# Substitutions in a nanobody against a PIN domain protein

The starting design is a 117-residue nanobody modelled against a largely helical surface of a PIN domain-containing protein from the Patescibacteria group. Every structure and binding effect described here is computed, not measured.

Target: MRIFVDSDVVVSSFLSQLGAAHFLLSITSIQIFISSLSKKGLETVIKRLGIGSDMLTTLIKNNLEVAILSESLSEIKESFKQYVLDENDAHILAGAKAAKANFLITYNVKDFKIEKIKQDLGILALTPGNFLQYLRSIE

Starting design: QLQLVESGGGLVQAGGSMRLSCAASGSISNYISGWHRQAPGKQRELVAAIYTGLTNYDDSVKGRFTISRDNTKNTVYLQMNSLKVEDTAVYYCARFVVPGAPSKEYWGQGTQVTVSS

The two are predicted to dock like this:
Amino acid sequence: MRIFVDSDVVVSSFLSQLGAAHFLLSITSIQIFISSLSKKGLETVIKRLGIGSDMLTTLIKNNLEVAILSESLSEIKESFKQYVLDENDAHILAGAKAAKANFLITYNVKDFKIEKIKQDLGILALTPGNFLQYLRSIE
Amino acid sequence: QLQLVESGGGLVQAGGSMRLSCAASGSISNYISGWHRQAPGKQRELVAAIYTGLTNYDDSVKGRFTISRDNTKNTVYLQMNSLKVEDTAVYYCARFVVPGAPSKEYWGQGTQVTVSS
């Protein structure tokens, strides 16, 4: 099972050790992805939040895989803007596709055109809590 | 474009309290909100951040400072108690988009806080 996580899930996992995001990112039986673009943005944001850079490095090394996006931002936006309300989020779908993800995990489900993503890409967008509920249902 | 305006700074004696406010021209619910400070001759450093009710504080201010927000007023607050001379700095409020590509950040112009002994 392959999942792609939005950066809001990673940030939330650092800010709360009792939440669904933190628990989800600790699961070792699933493959959890971010993109190379998400990694770059996370490095900046955690610095602004006062979160140690070693926390992100450790999380990536132990729990995440990085899907490389080699296209330019303009190419990504052109190819994926139809799936998002804000074209600055298009790279999330590019990352999910590059990772061959079955699921996109995000707290901001409303920012994505869920039915079009499912129909065109075969990717299901869920919150961390809803994804954990799904995992319990299939044991 | 998001505009940020700080208020509430000034002169206070050590041991005193002060509350800073940062009003935004638009909704702040989708942003990481933060306070940073810059003392003379030092780099700007994080004081406190808040995202979706979750908070983070610099160790030097834990237990003394509290960040909060009121989304109906698009305002973020920093309550500063038990102030020390070392807290003297220009305080900046900030907003960060939870990472897009490109990342966006917005800063206020800053407000001076001076703590005298």

Numbering is sequential along each chain, not by an antibody scheme, and residues belong to the binder unless labelled as target residues.

CDR3 meets target Arg48 through Phe96 and Glu105, while Val98 and Pro99 lie against target Ser7. Ile32 in CDR1 and framework Leu46 touch target Leu49, and framework His36 hydrogen-bonds to the backbone of target Arg48. In CDR2, Leu54 and Asn56 rest on target Leu15. Each step modifies the best design so far, called the parent sequence.

## Alanine in place of Glu105

Predicted affinity decreases sharply, and the substitution is discarded. Glutamate lies against target Arg48 and forms a salt bridge that alanine cannot make. Losing that charge pair is the likely cause, although the variant cannot be placed reliably.

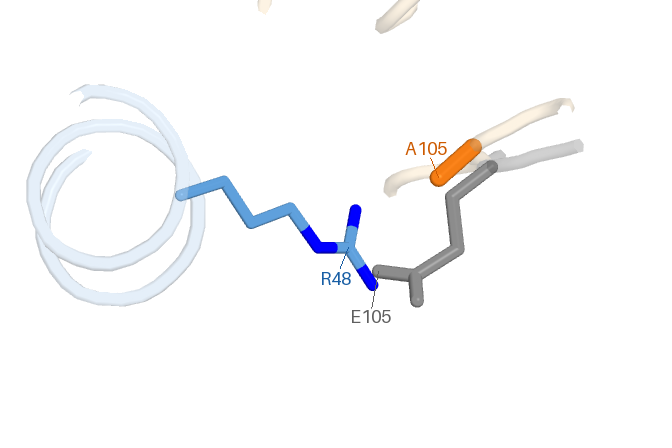
Alanine (orange) in place of Glu105 (gray), with target Arg48 (blue). Here and below, any dashes link polar atoms that lie close in one sampled model; the discussion ignores those that don't recur across predictions.

## Valine in place of Phe96

Predicted affinity is essentially unchanged, so Phe96 stays. Valine still touches target Arg48 and adds target Val45, while Pro99 loses some packing. An aromatic ring appears unnecessary here.

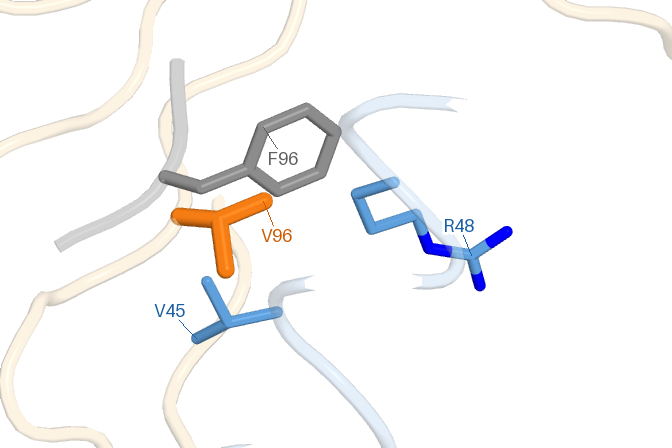
Valine in place of Phe96, with target Val45 and Arg48.

## Arginine in place of Asn56

This substitution increases predicted affinity and enters the parent sequence. Arginine keeps asparagine's contact with target Leu15 and its hydrogen bond to the backbone of target Leu49. It also reaches target Ile51 and bonds to the backbone of target Gly50. Its length and extra donors probably suit this loop, outweighing a lost backbone bond between Ala101 and target Asn88.

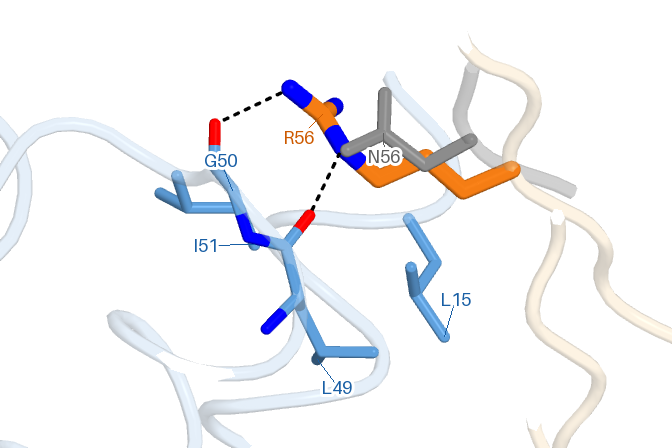
Arginine in place of Asn56, with target Leu15, Leu49, Gly50 and Ile51.

## Glutamine in place of Ala101

Predicted affinity holds level, and alanine is retained. This CDR3 position keeps its contact with target His91, adds target Leu37 and Leu73, and regains the backbone bond to target Asn88. The contacts do not explain the lack of benefit.

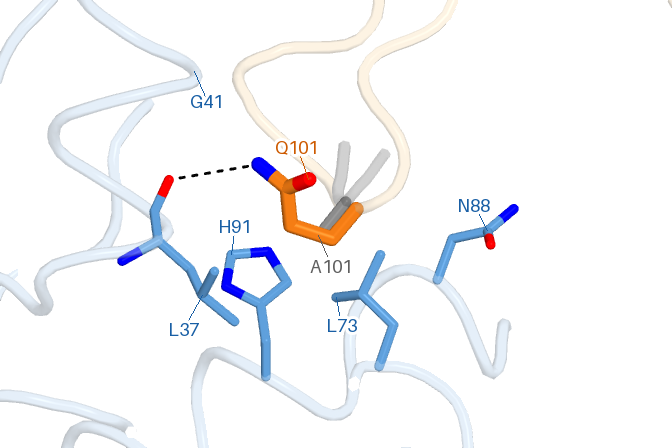
Glutamine in place of Ala101, with target Leu37, Gly41, Leu73, Asn88 and His91.

## Alanine in place of Leu54, asparagine in place of Arg56, valine in place of Phe96

A large decrease in predicted affinity rules out this set. Position 54 loses target Ser12 and Ser16, position 56 keeps only target Leu15, and position 96 trades target Arg48 for target Val45. Losing arginine's hydrogen bonds plausibly contributes, but the effects are not separable.

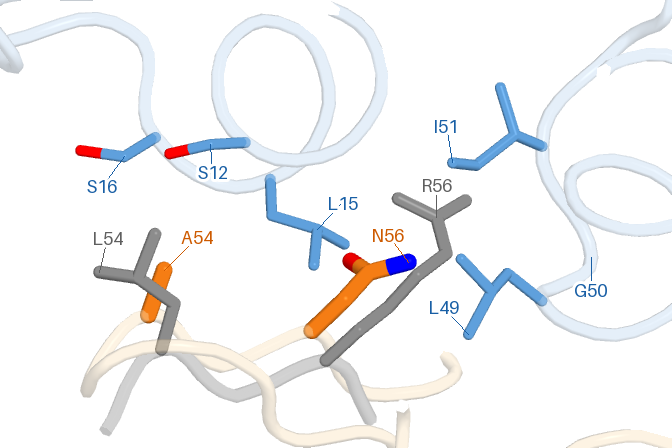
Asparagine in place of Arg56 and alanine in place of Leu54, with target Ser12, Leu15, Ser16 and Leu49 to Ile51.

## Leucine in place of Tyr51, glycine in place of Ser103, leucine in place of Lys104

Predicted affinity decreases, and the parent sequence stands. In CDR2, Leu51 still touches target Asp8 but cannot reproduce tyrosine's hydrogen bond to target Asn108. In CDR3, Gly103 makes no lasting contact and Leu104 settles against target Asn88. His36 also loses its hydrogen bond, so the new packing may not repay the lost polar contacts.

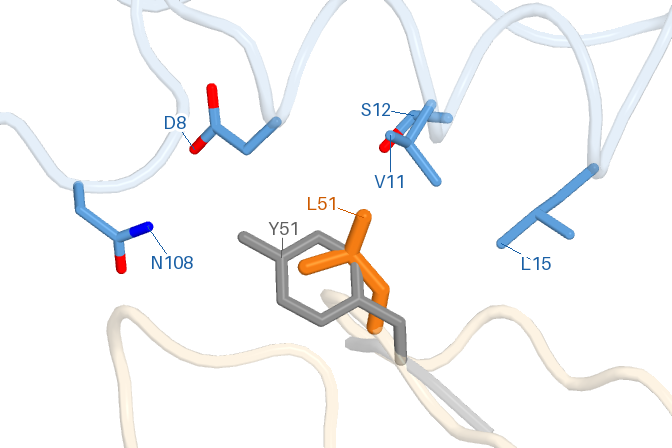
Leucine in place of Tyr51, with target Asp8, Val11 and Asn108.

## Phenylalanine in place of Leu54, valine in place of Phe96, alanine in place of Ser103

There is little change in predicted affinity, and none is kept. Phe54 holds target Leu15 and Ser16 but loses target Ser12, Val96 adds target Val45, and Ala103 meets target Thr44. His36 and Leu46 give up contacts, so gains and losses may cancel.

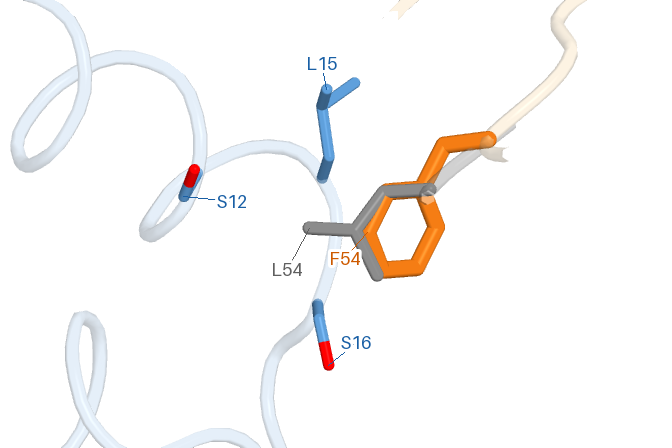
Phenylalanine in place of Leu54, with target Ser12, Leu15 and Ser16.

## Glycine in place of Leu54, asparagine in place of Arg56, proline in place of Ala101

Predicted affinity decreases steeply, and the set is dropped. No dependable arrangement of the complex emerges. Removing both leucine's packing and arginine's reach may loosen CDR2 around target Leu15.

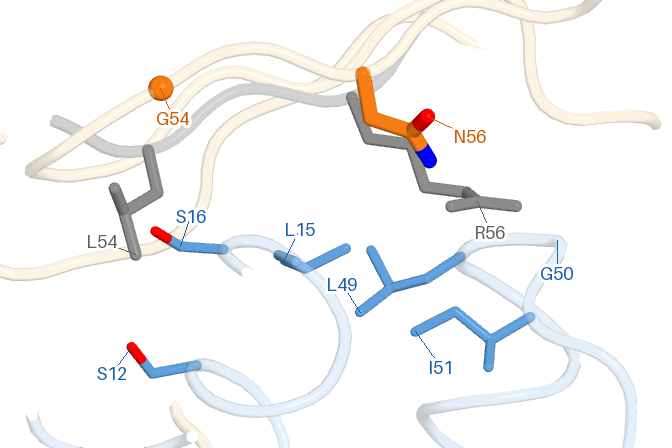
Asparagine in place of Arg56 and glycine in place of Leu54, with target Ser12, Leu15, Ser16 and Leu49 to Ile51.

## Serine in place of Thr52

Predicted affinity hardly moves, and Thr52 remains. This CDR2 threonine only grazes target Ser12 and serine makes no persistent contact, suggesting that the methyl group contributes little.

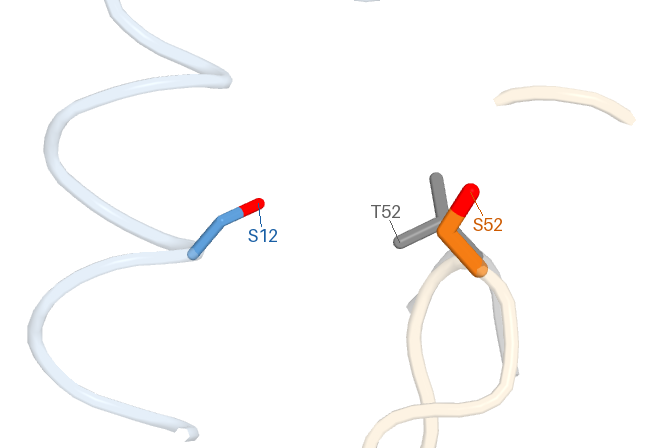
Serine in place of Thr52, with target Ser12.

## Isoleucine in place of Leu54, asparagine in place of Arg56, glycine in place of Phe96

The combination greatly decreases predicted affinity and is discarded. The binder shifts: Ile54 touches only target Leu15, Asn56 moves to target Arg48 and Leu49, and Gly96 disengages. The framework contacts of His36 and Leu46 also disappear, suggesting a broad disruption.

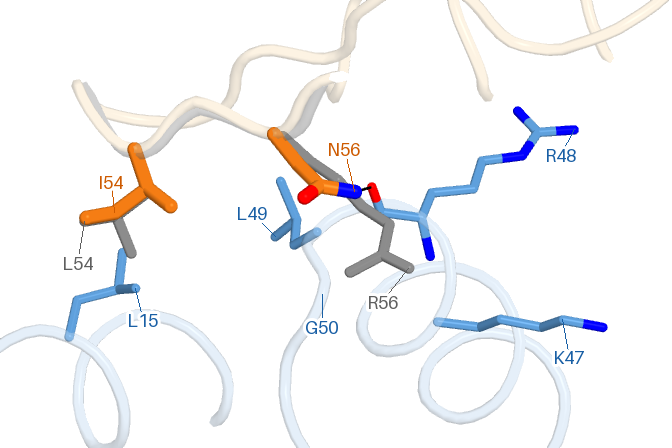
Asparagine in place of Arg56 and isoleucine in place of Leu54, with the old binder overlaid on the new pose near target Leu15, Arg48 and Leu49.

## Glycine in place of Phe96

Alone, this substitution also decreases predicted affinity sharply and is not kept. The variant's placement is uncertain. Since valine is tolerated, glycine probably removes needed packing against target Arg48 or makes the base of CDR3 too flexible.

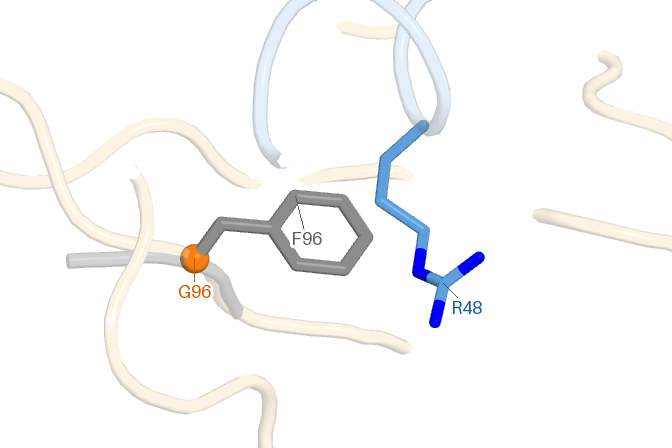
Glycine in place of Phe96, overlaid on the earlier pose beside target Arg48.

## Aspartate in place of Leu54, isoleucine in place of Ala101, leucine in place of Pro102

Predicted affinity stays about the same, leaving the parent sequence intact. Asp54 hydrogen-bonds to target Ser12 and retains target Leu15 and Ser16, so this position apparently need not be hydrophobic. In CDR3, Ile101 exchanges target His91 for target Leu37 and Leu73, and Leu102 meets target Asn88.

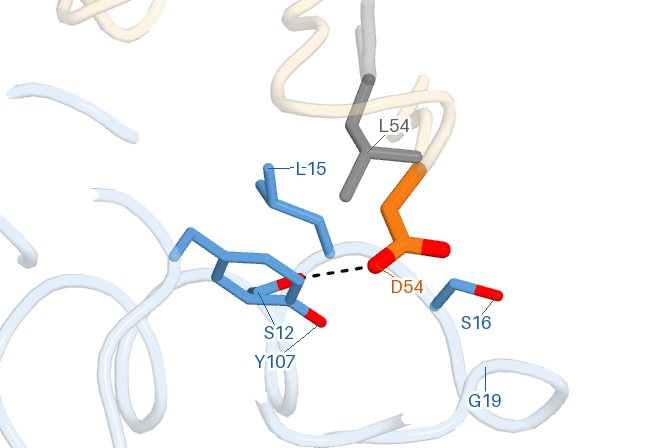
Aspartate in place of Leu54, with target Ser12, Leu15 and Ser16.

## Tryptophan in place of Ile32

Predicted affinity decreases, so isoleucine stays. Tryptophan keeps target Val11 and Leu49 and adds target Leu15, but Leu54 loses target Leu15 and Ser16, and Arg56 loses target Ile51. The bulky ring seems to crowd CDR2 away.

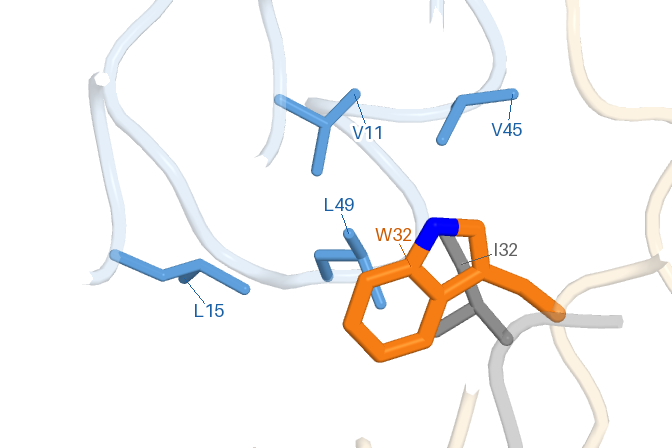
Tryptophan in place of Ile32, with target Val11, Leu15, Val45 and Leu49.

## Isoleucine in place of Arg56, threonine in place of Val98 and of Ser103

This step brings a large decrease in predicted affinity and is not carried forward. Ile56 touches target Leu15, but its side chain cannot hydrogen-bond to the target backbone. Thr98 only brushes target Ser7 and Asp8, where valine packs, and Thr103 meets target Thr44. Either loss could contribute.

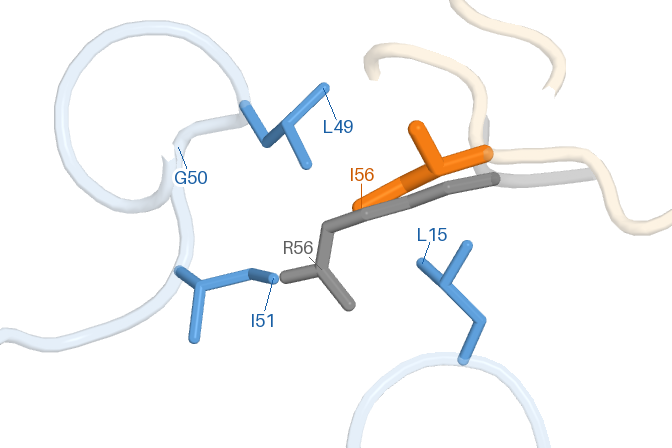
Isoleucine in place of Arg56, with target Leu15, Leu49, Gly50 and Ile51.

## Lysine in place of Asn30, alanine in place of Tyr51, phenylalanine in place of Val98

Together these decrease predicted affinity and are set aside. In CDR1, Lys30 trades a hydrogen bond to target Asp111 for salt bridges with target Asp86 and Asp89. Ala51 loses target Asp8 and Asn108, while Phe98 exchanges target Ser7 for target Val11. The new charge pairs may not compensate for the missing tyrosine.

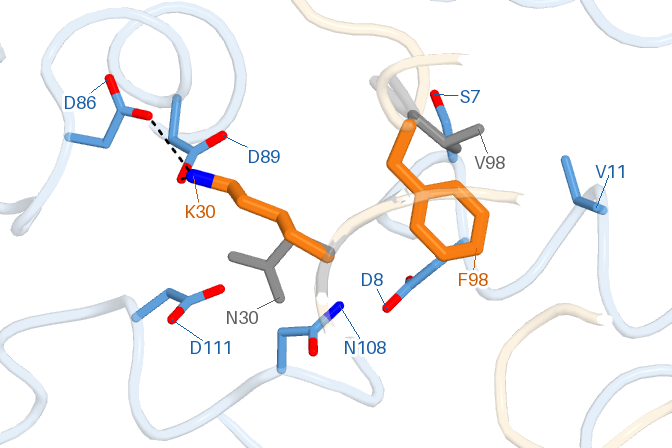
Phenylalanine in place of Val98 and lysine in place of Asn30, with target Asp8, Val11, Asp86, Asp89 and Asp111.

## Alanine in place of Leu54, proline in place of Ala101 and of Ser103

Predicted affinity increases, and all three join the parent sequence. Where serine only skims target Gly41, Pro103 rests on target Gly41, Thr44 and Val45. Pro101 moves from target His91 to target Leu37, and Ala54 keeps only target Leu15. Better helix packing and a stiffer CDR3 may outweigh contacts lost by Arg56, Val98 and Pro99, though no substitution is isolated.

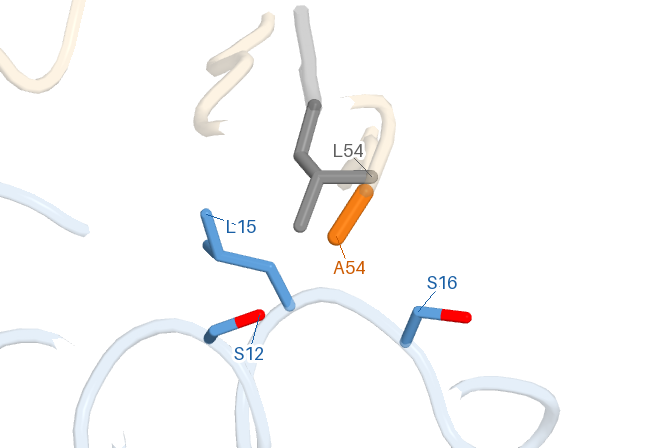
Alanine in place of Leu54, with target Ser12, Leu15 and Ser16.

## Alanine in place of Pro99

No clear change in predicted affinity follows, and proline is retained. Its backbone hydrogen bond to target His91 gives way to glancing contacts with target Asn88, Asp89 and His91, suggesting that the bond matters little.

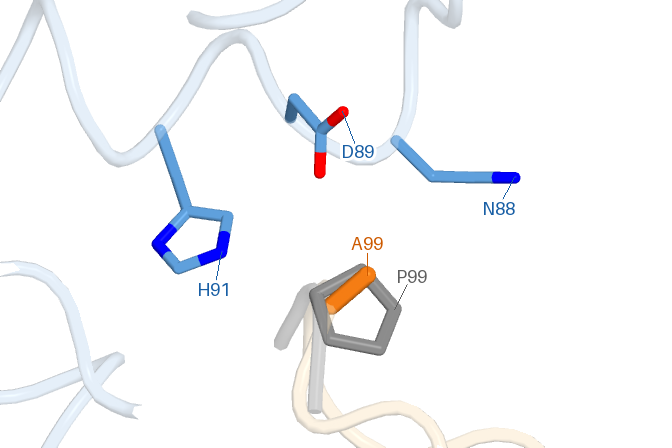
Alanine in place of Pro99, with target Asn88, Asp89 and His91.

## Valine in place of Ile32, arginine in place of Thr52, threonine in place of Pro99

The set increases predicted affinity and is adopted. Val32 keeps target Leu49 but releases target Val11. Arg52 retains packing against target Tyr107 and adds a hydrogen bond to target Asn108. Thr99 preserves the backbone bond to target His91 and gains target Asp6 and Asp8. Arginine and threonine plausibly suit this polar, acidic region, but the gain belongs to the combination.

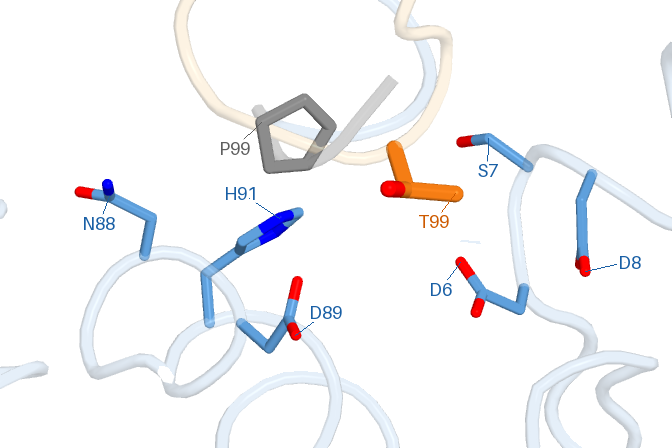
Threonine in place of Pro99, with target Asp6, Asp8 and His91.

## The resulting design

The best design overall is: QLQLVESGGGLVQAGGSMRLSCAASGSISNYVSGWHRQAPGKQRELVAAIYRGATRYDDSVKGRFTISRDNTKNTVYLQMNSLKVEDTAVYYCARFVVTGPPPKEYWGQGTQVTVSS

It carries Val32, Arg52, Ala54, Arg56, Thr99, Pro101 and Pro103. Its predicted affinity is far above that of the starting design, and its interface is modelled with confidence.

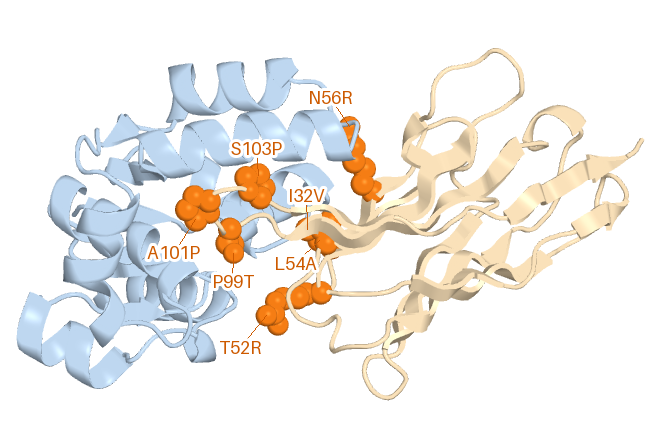
The final complex, with the target pale blue, the binder pale orange and substituted side chains as orange spheres.

## What the predictions favor

The predictions favor meeting target Arg48 with an acidic side chain at position 105 and a hydrophobic one, phenylalanine or valine, at 96. They also favor arginine at 56, the only gain isolated by a single substitution. It lies against target Leu15 and Ile51 and hydrogen-bonds to nearby backbone, that of target Phe14 in the final design.

Evidence from combined substitutions is less direct. It supports tyrosine at 51 and arginine at 52 for hydrogen bonding near target Asn108, valine at 98 and threonine at 99 beside target Asp8, and prolines at 101 and 103. Position 32 suits a modest aliphatic side chain against target Leu49, while position 54 appears permissive when Arg56 is present.

The predictions disfavor alanine at 105, glycine at 96, tryptophan at 32, and combinations that remove Arg56 or Tyr51. Extra contacts alone do not ensure higher predicted affinity, especially when they displace existing ones.